# Changes to a helical minibinder against a CheW-like protein

The target was a CheW-like domain-containing protein from Bacillales, possibly represented here by a single domain. Its modelled site spanned strands, helices and loops, with both nonpolar and charged side chains.

Target sequence: MAKVIVFHAGKEEYALPVDTIVSIEKSEGINPIPHLPSFVLGVTKVRGELIPVFDLAEILYSSSLDRTDAFLIVVKSEIMTIGLLVKEAKEILEFSDAALTQVGLLAYGKADYFSGIINLEDRMLTQINPDRLVAGLKGITDIQTYVTEQEVQSN

Starting sequence of the 64-residue binder: NKQAEKIIKNLKTLIKRRIKLIKEIKKEGGSGEDTEKSIRDIYQIIRIQFLLLEILIEILENNQ

A model of the two together, with the target as the first chain:
């Protein structure tokens, strides 16, 4: 049995593997950064670490999330820890491997950040690979440099 | 495999529902900015669902 955190970006359900999650928090205290891509909402401090915050709906749909009652999912990735702004991050779902269809090999070049589809009787969730999501973001190197420079200034 | 066929069927159903929703919004809604944004947002969801559909069809073709 595998576990995911279920959340919304827009009206569709998405999932992240529980083992990639650092924390889930209510959205607050995001410090905006000028002149970065529209999906970059800013930076915030979580457990003493400065992380960038991204609007997942902007990444997926080119349409900003309504930030009212939004949740911040703090997610590990190979490049860096990030915050994803999403809706309804309230459910941990456990599922059997039989419910999962992996799409990683065939998603290359089309939707690189989708790793699978979890299909249940009344729900369909699209699983996201955070490593591939972060690696594919436009300007990720500049964002990483900015965050690193801000950490140095604070120390 | 049979799981991919089930997901394809579900995606087709969801896409049809989203297209119908766009038609209903156009029929009932005004011509304002909020209506146009709602239609654009639904269309982007449909775009993602078509991408997933394409991937799943390739899975079936490669496994037959």
């Amino acid at each position: 049995m595998a576990k995911v955190i279920v959340f919304h970006a827009g009206k569709e359900e998405y999932a992240l593997p529980v083992d990639t999650i650092v924390s889930i928090e209510k959205s607050e205290g995001i410090n905006p950064i000028p002149h970065l891509p529209s999906f970059v909402l800013g930076v915030t401090k979580v457990r003493g670490e400065l992380i960038p915050v991204f609007d997942l709906a902007e990444i997926l749909y080119s349409s900003s999330l309504d930030r009212t009652d939004a949740f911040l999912i703090v997610v590990k990735s190979e490049i860096m820890t990030i915050g994803l702004l999403v809706k309804e991050a309230k459910e941990i779902l456990e599922f059997s491997d039989a419910a999962l269809t992996q799409v990683g090999l065939l998603a290359y070049g089309k939707a690189d950040y989708f790793s699978g589809i979890i299909n249940l009787e009344d729900r369909m969730l699209t699983q996201i690979n955070p490593d591939r999501l972060v690696a594919g973001l436009k300007g990720i190197t500049d964002i990483q440099t900015y965050v690193t420079e801000q950490e140095v200034q604070s120390n | 495999n049979k799981q991919a066929e089930k997901i394809i069927k579900n995606l087709k159903t969801l896409i049809k529902r989203r297209i119908k929703l766009i038609k209903e919004i156009k029929k009932e809604g005004g011509s304002g900015e909020d209506t146009e944004k709602s239609i654009r947002d639904i269309y982007q969801i449909i775009r993602i669902q078509f991408l997933l559909l394409e991937i799943l069809i390739e899975i079936l073709e490669n496994n037959q």

All structures were predicted, and the outcomes were computed from them rather than measured. Each round changed the baseline, the best binder so far, and only changes that ranked higher were carried forward.

## The two binder helices

Round 1 put phenylalanine in place of Leu11 on the first helix and methionine in place of Arg47 on the second. The starting design had no reliable placement on the target. The variant scored below it and also lacked one, leaving no contacts to interpret.

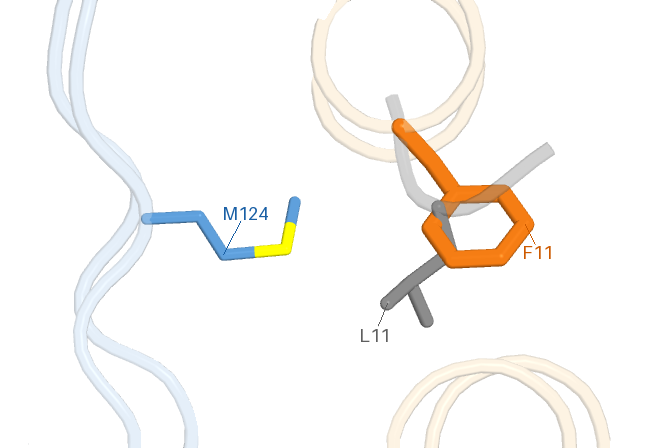
Phenylalanine (orange) in place of binder Leu11 (gray), with target Met124 (blue). Dashes in these pictures mark polar contacts in a single prediction; the text counts only contacts that most of the models share.

Round 2 tried arginine in place of Ile45, threonine in place of Ile48 and alanine in place of Leu56, all on the second helix. The result was a predicted loss, unexplained because the pose remained uncertain.

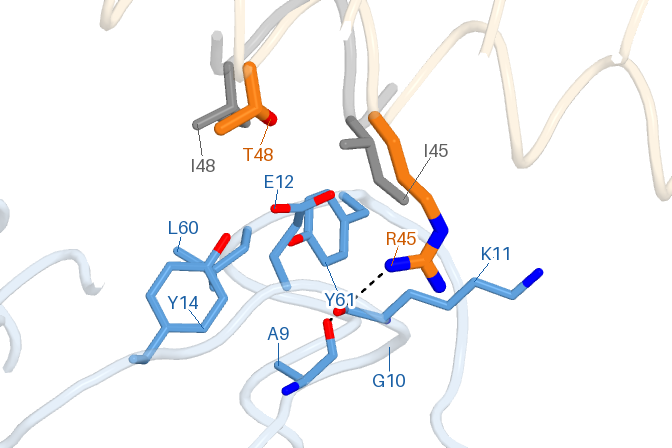
Arginine in place of binder Ile45 and threonine in place of Ile48, with target Lys11, Glu12 and Tyr61.

Round 3 introduced glutamate in place of Asp41 and aspartate in place of Ile42 on the same helix. The modelled interaction became far stronger, and this design became the baseline. In the now well-defined complex, binder Glu41 lay against target Gly10, Lys11 and Tyr61 and hydrogen-bonded to the Lys11 backbone, while binder Asp42 formed a salt bridge with that lysine. Longer reach and complementary charge may both have helped.

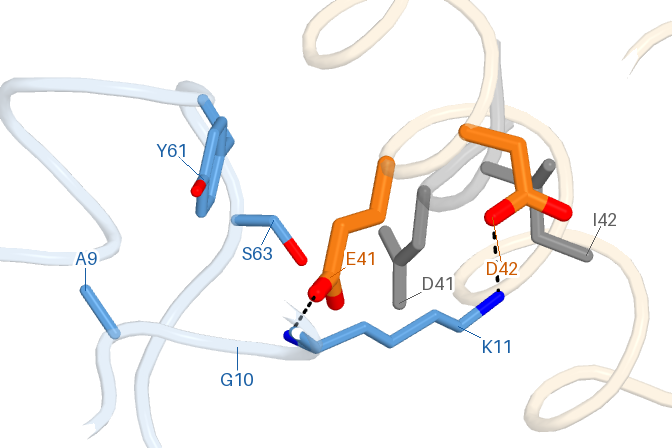
Glutamate in place of binder Asp41 and aspartate in place of Ile42, with target Gly10, Lys11 and Tyr61.

## The nonpolar face of the second helix

Round 4 put phenylalanine in place of Ile48, glutamate in place of Leu52 and methionine in place of Ile59. Ile48 had rested on target Tyr61 and Phe114, and Leu52 on target Ile117, while Ile59 had grazed target Gln102 and Val103. The variant ranked far lower and could not be placed reliably. Crowding or a buried charge may have been responsible.

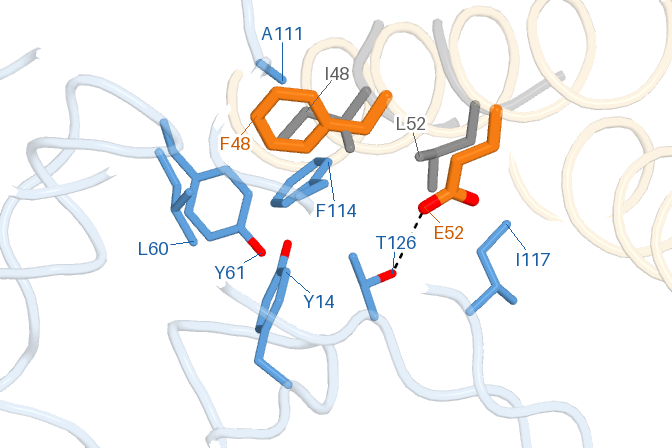
Phenylalanine in place of binder Ile48 and glutamate in place of Leu52, with target Tyr61, Phe114 and Ile117.

Round 5 tested leucine in place of Ile45, which touched target Lys11, Glu12 and Tyr61. The modelled interaction weakened. Leucine kept the latter two contacts, but binder Ser38 and Glu41 lost their hydrogen bonds to target Lys11, with Glu41 bonding to target Ser63 instead. The different branching probably loosened the fit around the lysine.

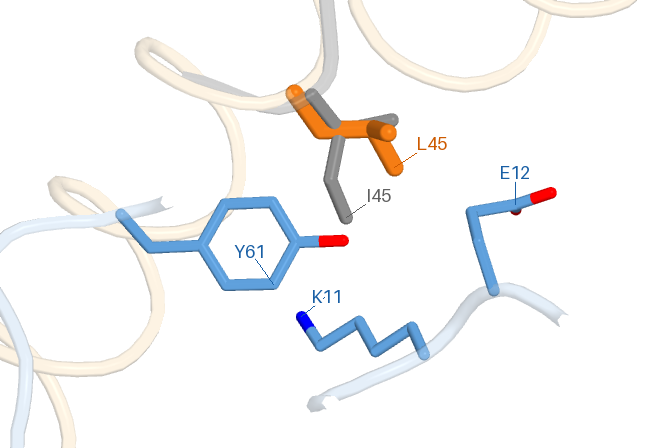
Leucine in place of binder Ile45, with target Lys11, Glu12 and Tyr61.

In round 6, valine stood in place of Leu51, which had brushed target Ala111. The ranking was essentially unchanged. Valine met target Lys110 and Ala111, and binder Gln3 bonded to the backbone of target Ala99, apparently to little effect.

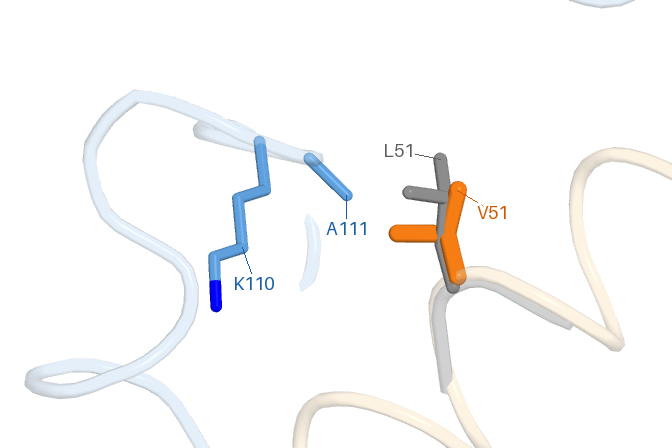
Valine in place of binder Leu51, with target Lys110 and Ala111.

## The polar flanks and the target's strands

Round 7 combined tyrosine in place of Arg18, alanine in place of Lys37 and methionine in place of Glu41. Arg18, on the first helix, had formed a salt bridge with target Glu12, while Lys37 and Glu41 had bonded to the target backbone at Ser64 and Lys11, respectively. A large predicted loss followed, with no dependable pose. Removing several polar links together was a plausible cause.

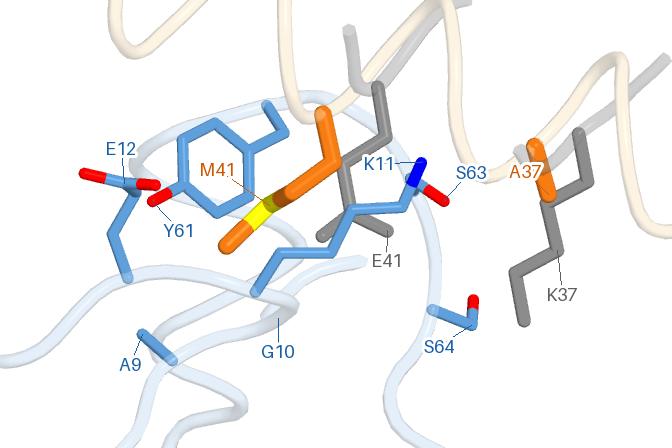
Methionine in place of binder Glu41 and alanine in place of Lys37, overlaid on the earlier pose, with target Lys11, Tyr61 and Ser64.

Round 8 put aspartate in place of Glu54, a second-helix residue without a consistent target contact. The variant scored about level with the baseline. Aspartate only grazed target Lys110, and added packing elsewhere, on target Ala111 and Phe114, brought no clear benefit.

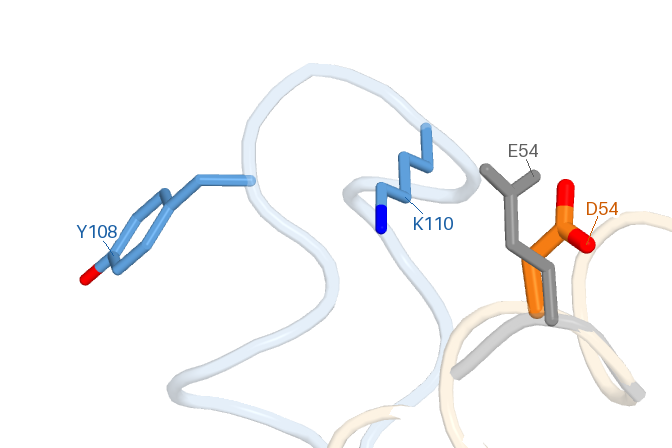
Aspartate in place of binder Glu54, with target Tyr108 and Lys110.

Round 9 brought phenylalanine in place of Leu11, histidine in place of Gln49 and tryptophan in place of Glu58. Leu11 had rested on target Met124, Gln49 had brushed target Glu12, and Glu58 had no steady partner. The design ranked lower. The new side chains respectively reached target Ile117, hydrogen-bonded to target Glu12 and touched target Leu106, but binder Leu52 lost its contact with Ile117. Added bulk may have displaced better packing.

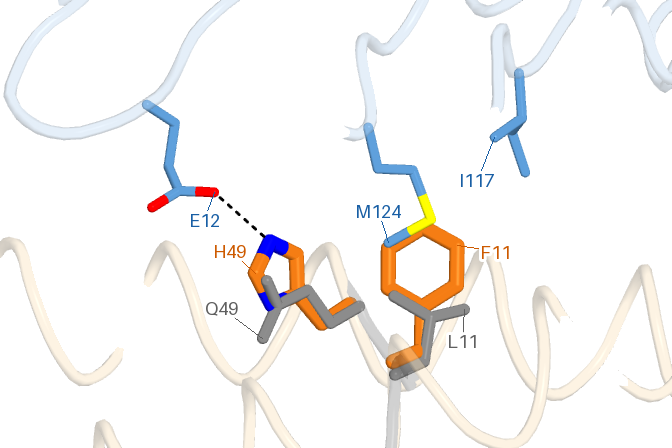
Phenylalanine in place of binder Leu11 and histidine in place of Gln49, with target Glu12, Ile117 and Met124.

Round 10 used isoleucine in place of Leu11 and proline in place of Asp42, the respective partners of target Met124 and Lys11. It scored far below the baseline, and its placement became uncertain. Proline removed a charge and may have distorted the helix, although its effect was not isolated.

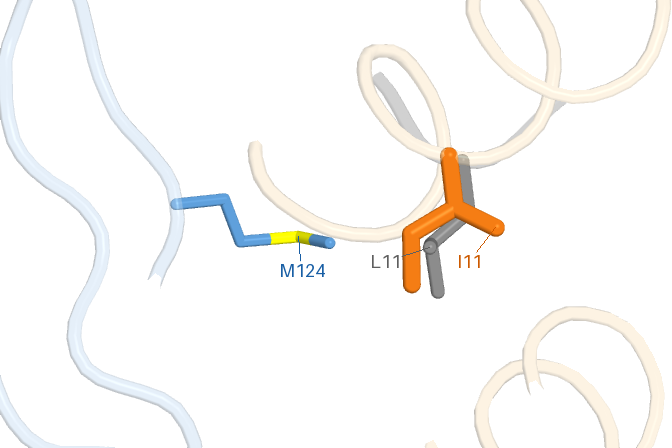
Isoleucine in place of binder Leu11, with target Met124.

## Around target Lys11 and Glu12

Round 11 tested isoleucine in place of Arg18, which paired with target Glu12 while lying near the like charge of target Lys11. The modelled interaction became much weaker, with no reliable pose. The long, positive side chain seemed worth more than any repulsion it incurred.

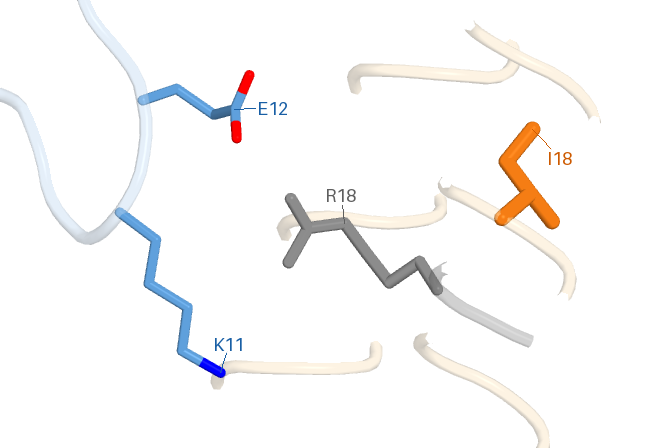
Isoleucine in place of binder Arg18, overlaid on the earlier pose, with target Lys11 and Glu12.

Round 12 put arginine in place of Glu41, which contacted target Gly10, Lys11 and Tyr61. This produced a predicted loss. Arginine lay against target Tyr61 and Ser63 without the backbone bond to Lys11, and binder Lys37 lost hold of target Ser63 and Ser64. Arginine's side chain probably could not replace glutamate as a hydrogen-bond acceptor.

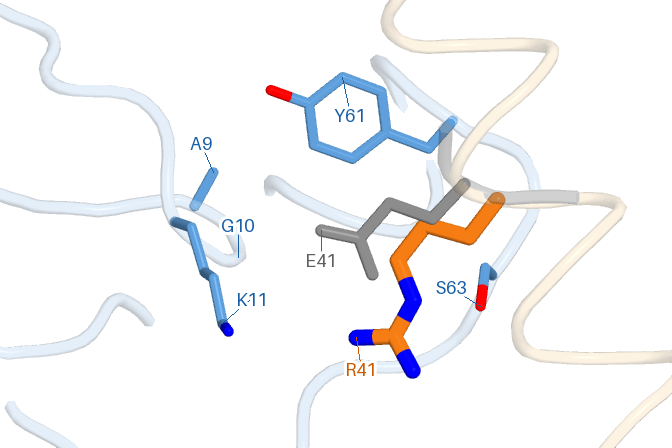
Arginine in place of binder Glu41, with target Lys11, Tyr61 and Ser63.

Round 13 tried arginine in place of Leu14, a first-helix residue in light contact with target Met124. The variant ranked higher and became the baseline. Arginine packed against Met124 and formed a salt bridge with target Glu12, suggesting that both its hydrocarbon stem and its charged tip were useful. Binder Gln49 also bonded to Glu12, and binder Leu52 reached target Phe114.

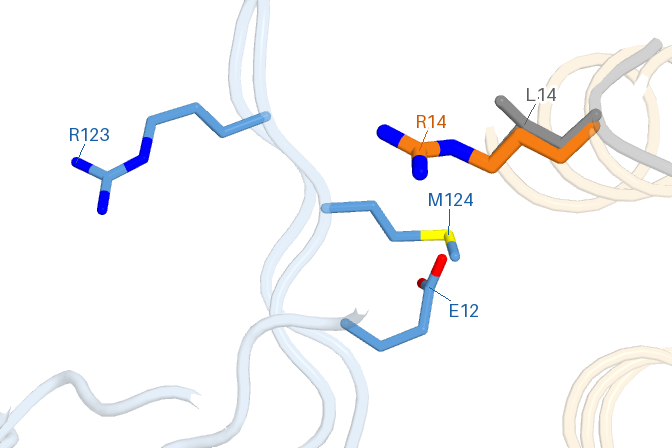
Arginine in place of binder Leu14, with target Glu12 and Met124.

## Target Tyr61 and the surrounding surface

Round 14 combined serine in place of Glu41, tyrosine in place of Ile48 and threonine in place of Leu52. Together, the old residues had covered target Gly10, Lys11, Tyr61, Phe114 and Ile117. The predicted loss was large, and no trustworthy pose remained. As in round 4, disturbed nonpolar packing may have contributed.

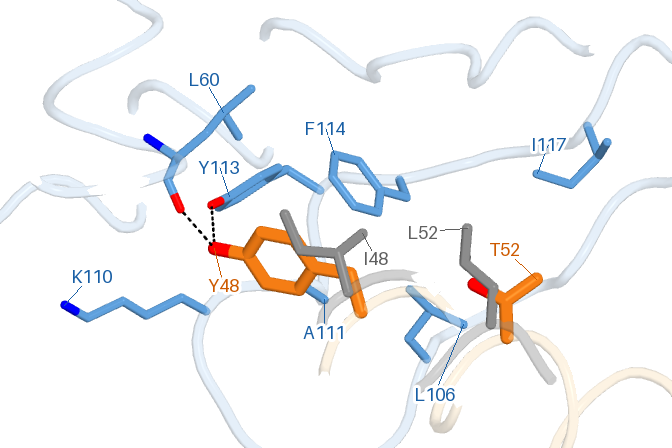
Tyrosine in place of binder Ile48 and threonine in place of Leu52, with target Leu60, Phe114 and Ile117.

Round 15 isolated tyrosine in place of Arg18, a salt-bridge partner of target Glu12. The design ranked far lower and had no settled placement. Like isoleucine, tyrosine lacked the positive charge, and binder Arg14 apparently could not compensate.

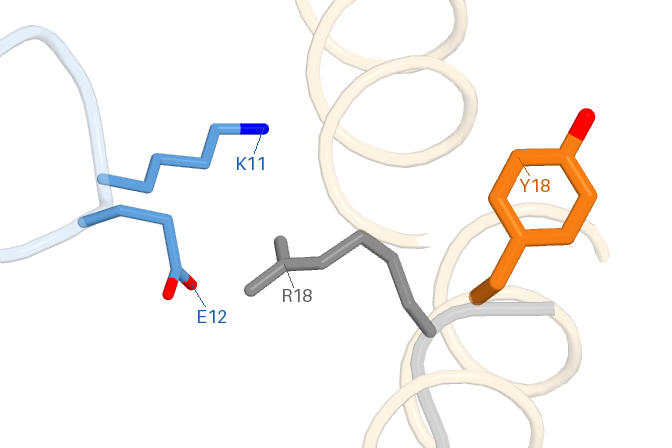
Tyrosine in place of binder Arg18, overlaid on the earlier pose, with target Lys11 and Glu12.

Round 16 put phenylalanine in place of Glu41, which bonded to the backbone of target Lys11. It scored below the baseline. The ring touched target Gly10, Lys11, Tyr61 and Ser63, but that bond disappeared, as did hydrogen bonds from binder Lys37, Ser38 and Gln49. Extra packing seemed a poor substitute for these polar links.

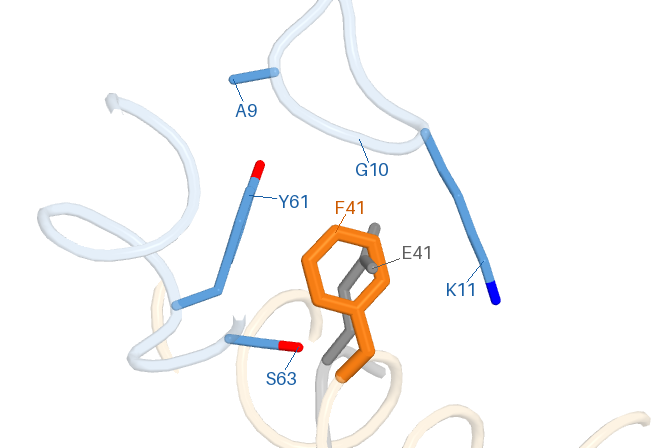
Phenylalanine in place of binder Glu41, with target Gly10, Lys11, Tyr61 and Ser63.

Round 17 introduced asparagine in place of Gln44, leucine in place of Ile45 and glutamate in place of Leu51. Gln44 had touched target Tyr61, Ile45 had met target Lys11, Glu12 and Tyr61, and Leu51 had grazed target Ala111. The result was a predicted gain, and all three changes were kept.

Binder Asn44 hydrogen-bonded to the target backbone at Tyr61, and binder Glu51 did so at Lys110 and Ala111 while lying against target Tyr108 and Gly109. Binder Arg40 added a bond to the backbone of target Ser62. These links may have outweighed the loss of the binder's Arg18 salt bridge and its Ser38 and Glu41 hydrogen bonds. Binder Leu45 again touched target Glu12 and Tyr61. Since it had ranked lower alone, the gain probably depended on one or both accompanying changes.

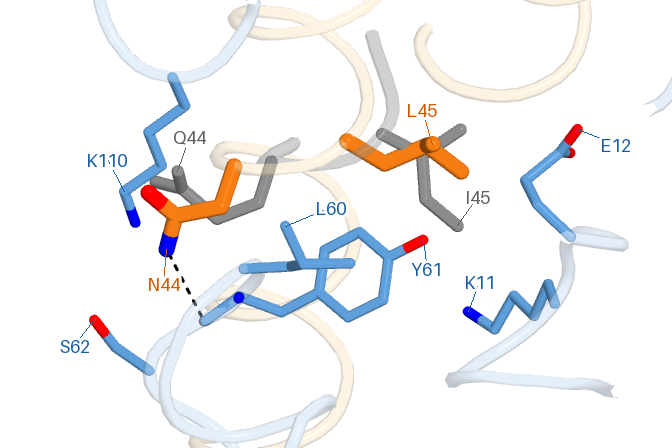
Leucine in place of binder Ile45 and asparagine in place of Gln44, with target Glu12, Tyr61 and Ser62.

## The whole interface

The round 17 design was the best overall and ranked far above the start, with a confidently predicted interface. Its changed residues were Arg14, Glu41, Asp42, Asn44, Leu45 and Glu51.

Final sequence: NKQAEKIIKNLKTRIKRRIKLIKEIKKEGGSGEDTEKSIREDYNLIRIQFELLEILIEILENNQ

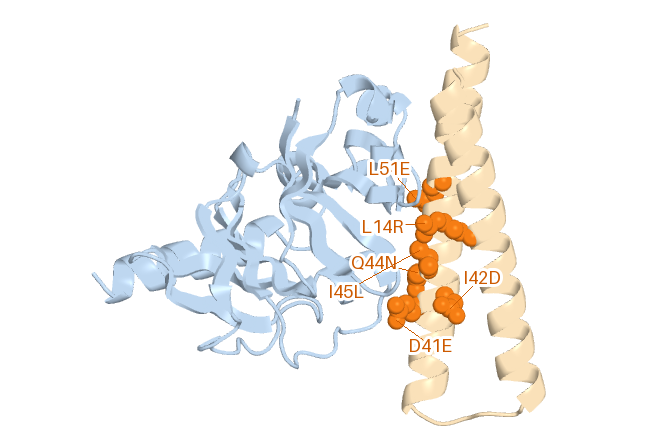
The final complex, with the target pale blue, the binder pale orange and side chains differing from the start as orange spheres.

The predictions favored a binder with an aliphatic face: Ile48 on target Leu60, Tyr61 and Phe114, Ile7 and Leu52 on target Ile117, Leu11 on target Met124, and Ile55 and Ile59 on target Val103 and Leu106. Beside this face, they favored arginines at binder positions 14 and 18 and acidic residues at 41 and 42, around target Lys11 and Glu12. Side chains able to hydrogen-bond to the target backbone appeared suitable at binder positions 44 and 51, although that evidence came from a combined change.

The predictions disfavored isoleucine or tyrosine at binder position 18, arginine or phenylalanine at 41, and leucine at 45 as a lone change. Combined changes also argued, less directly, against proline at 42 and against pairing an aromatic residue at 48 with a polar one at 52.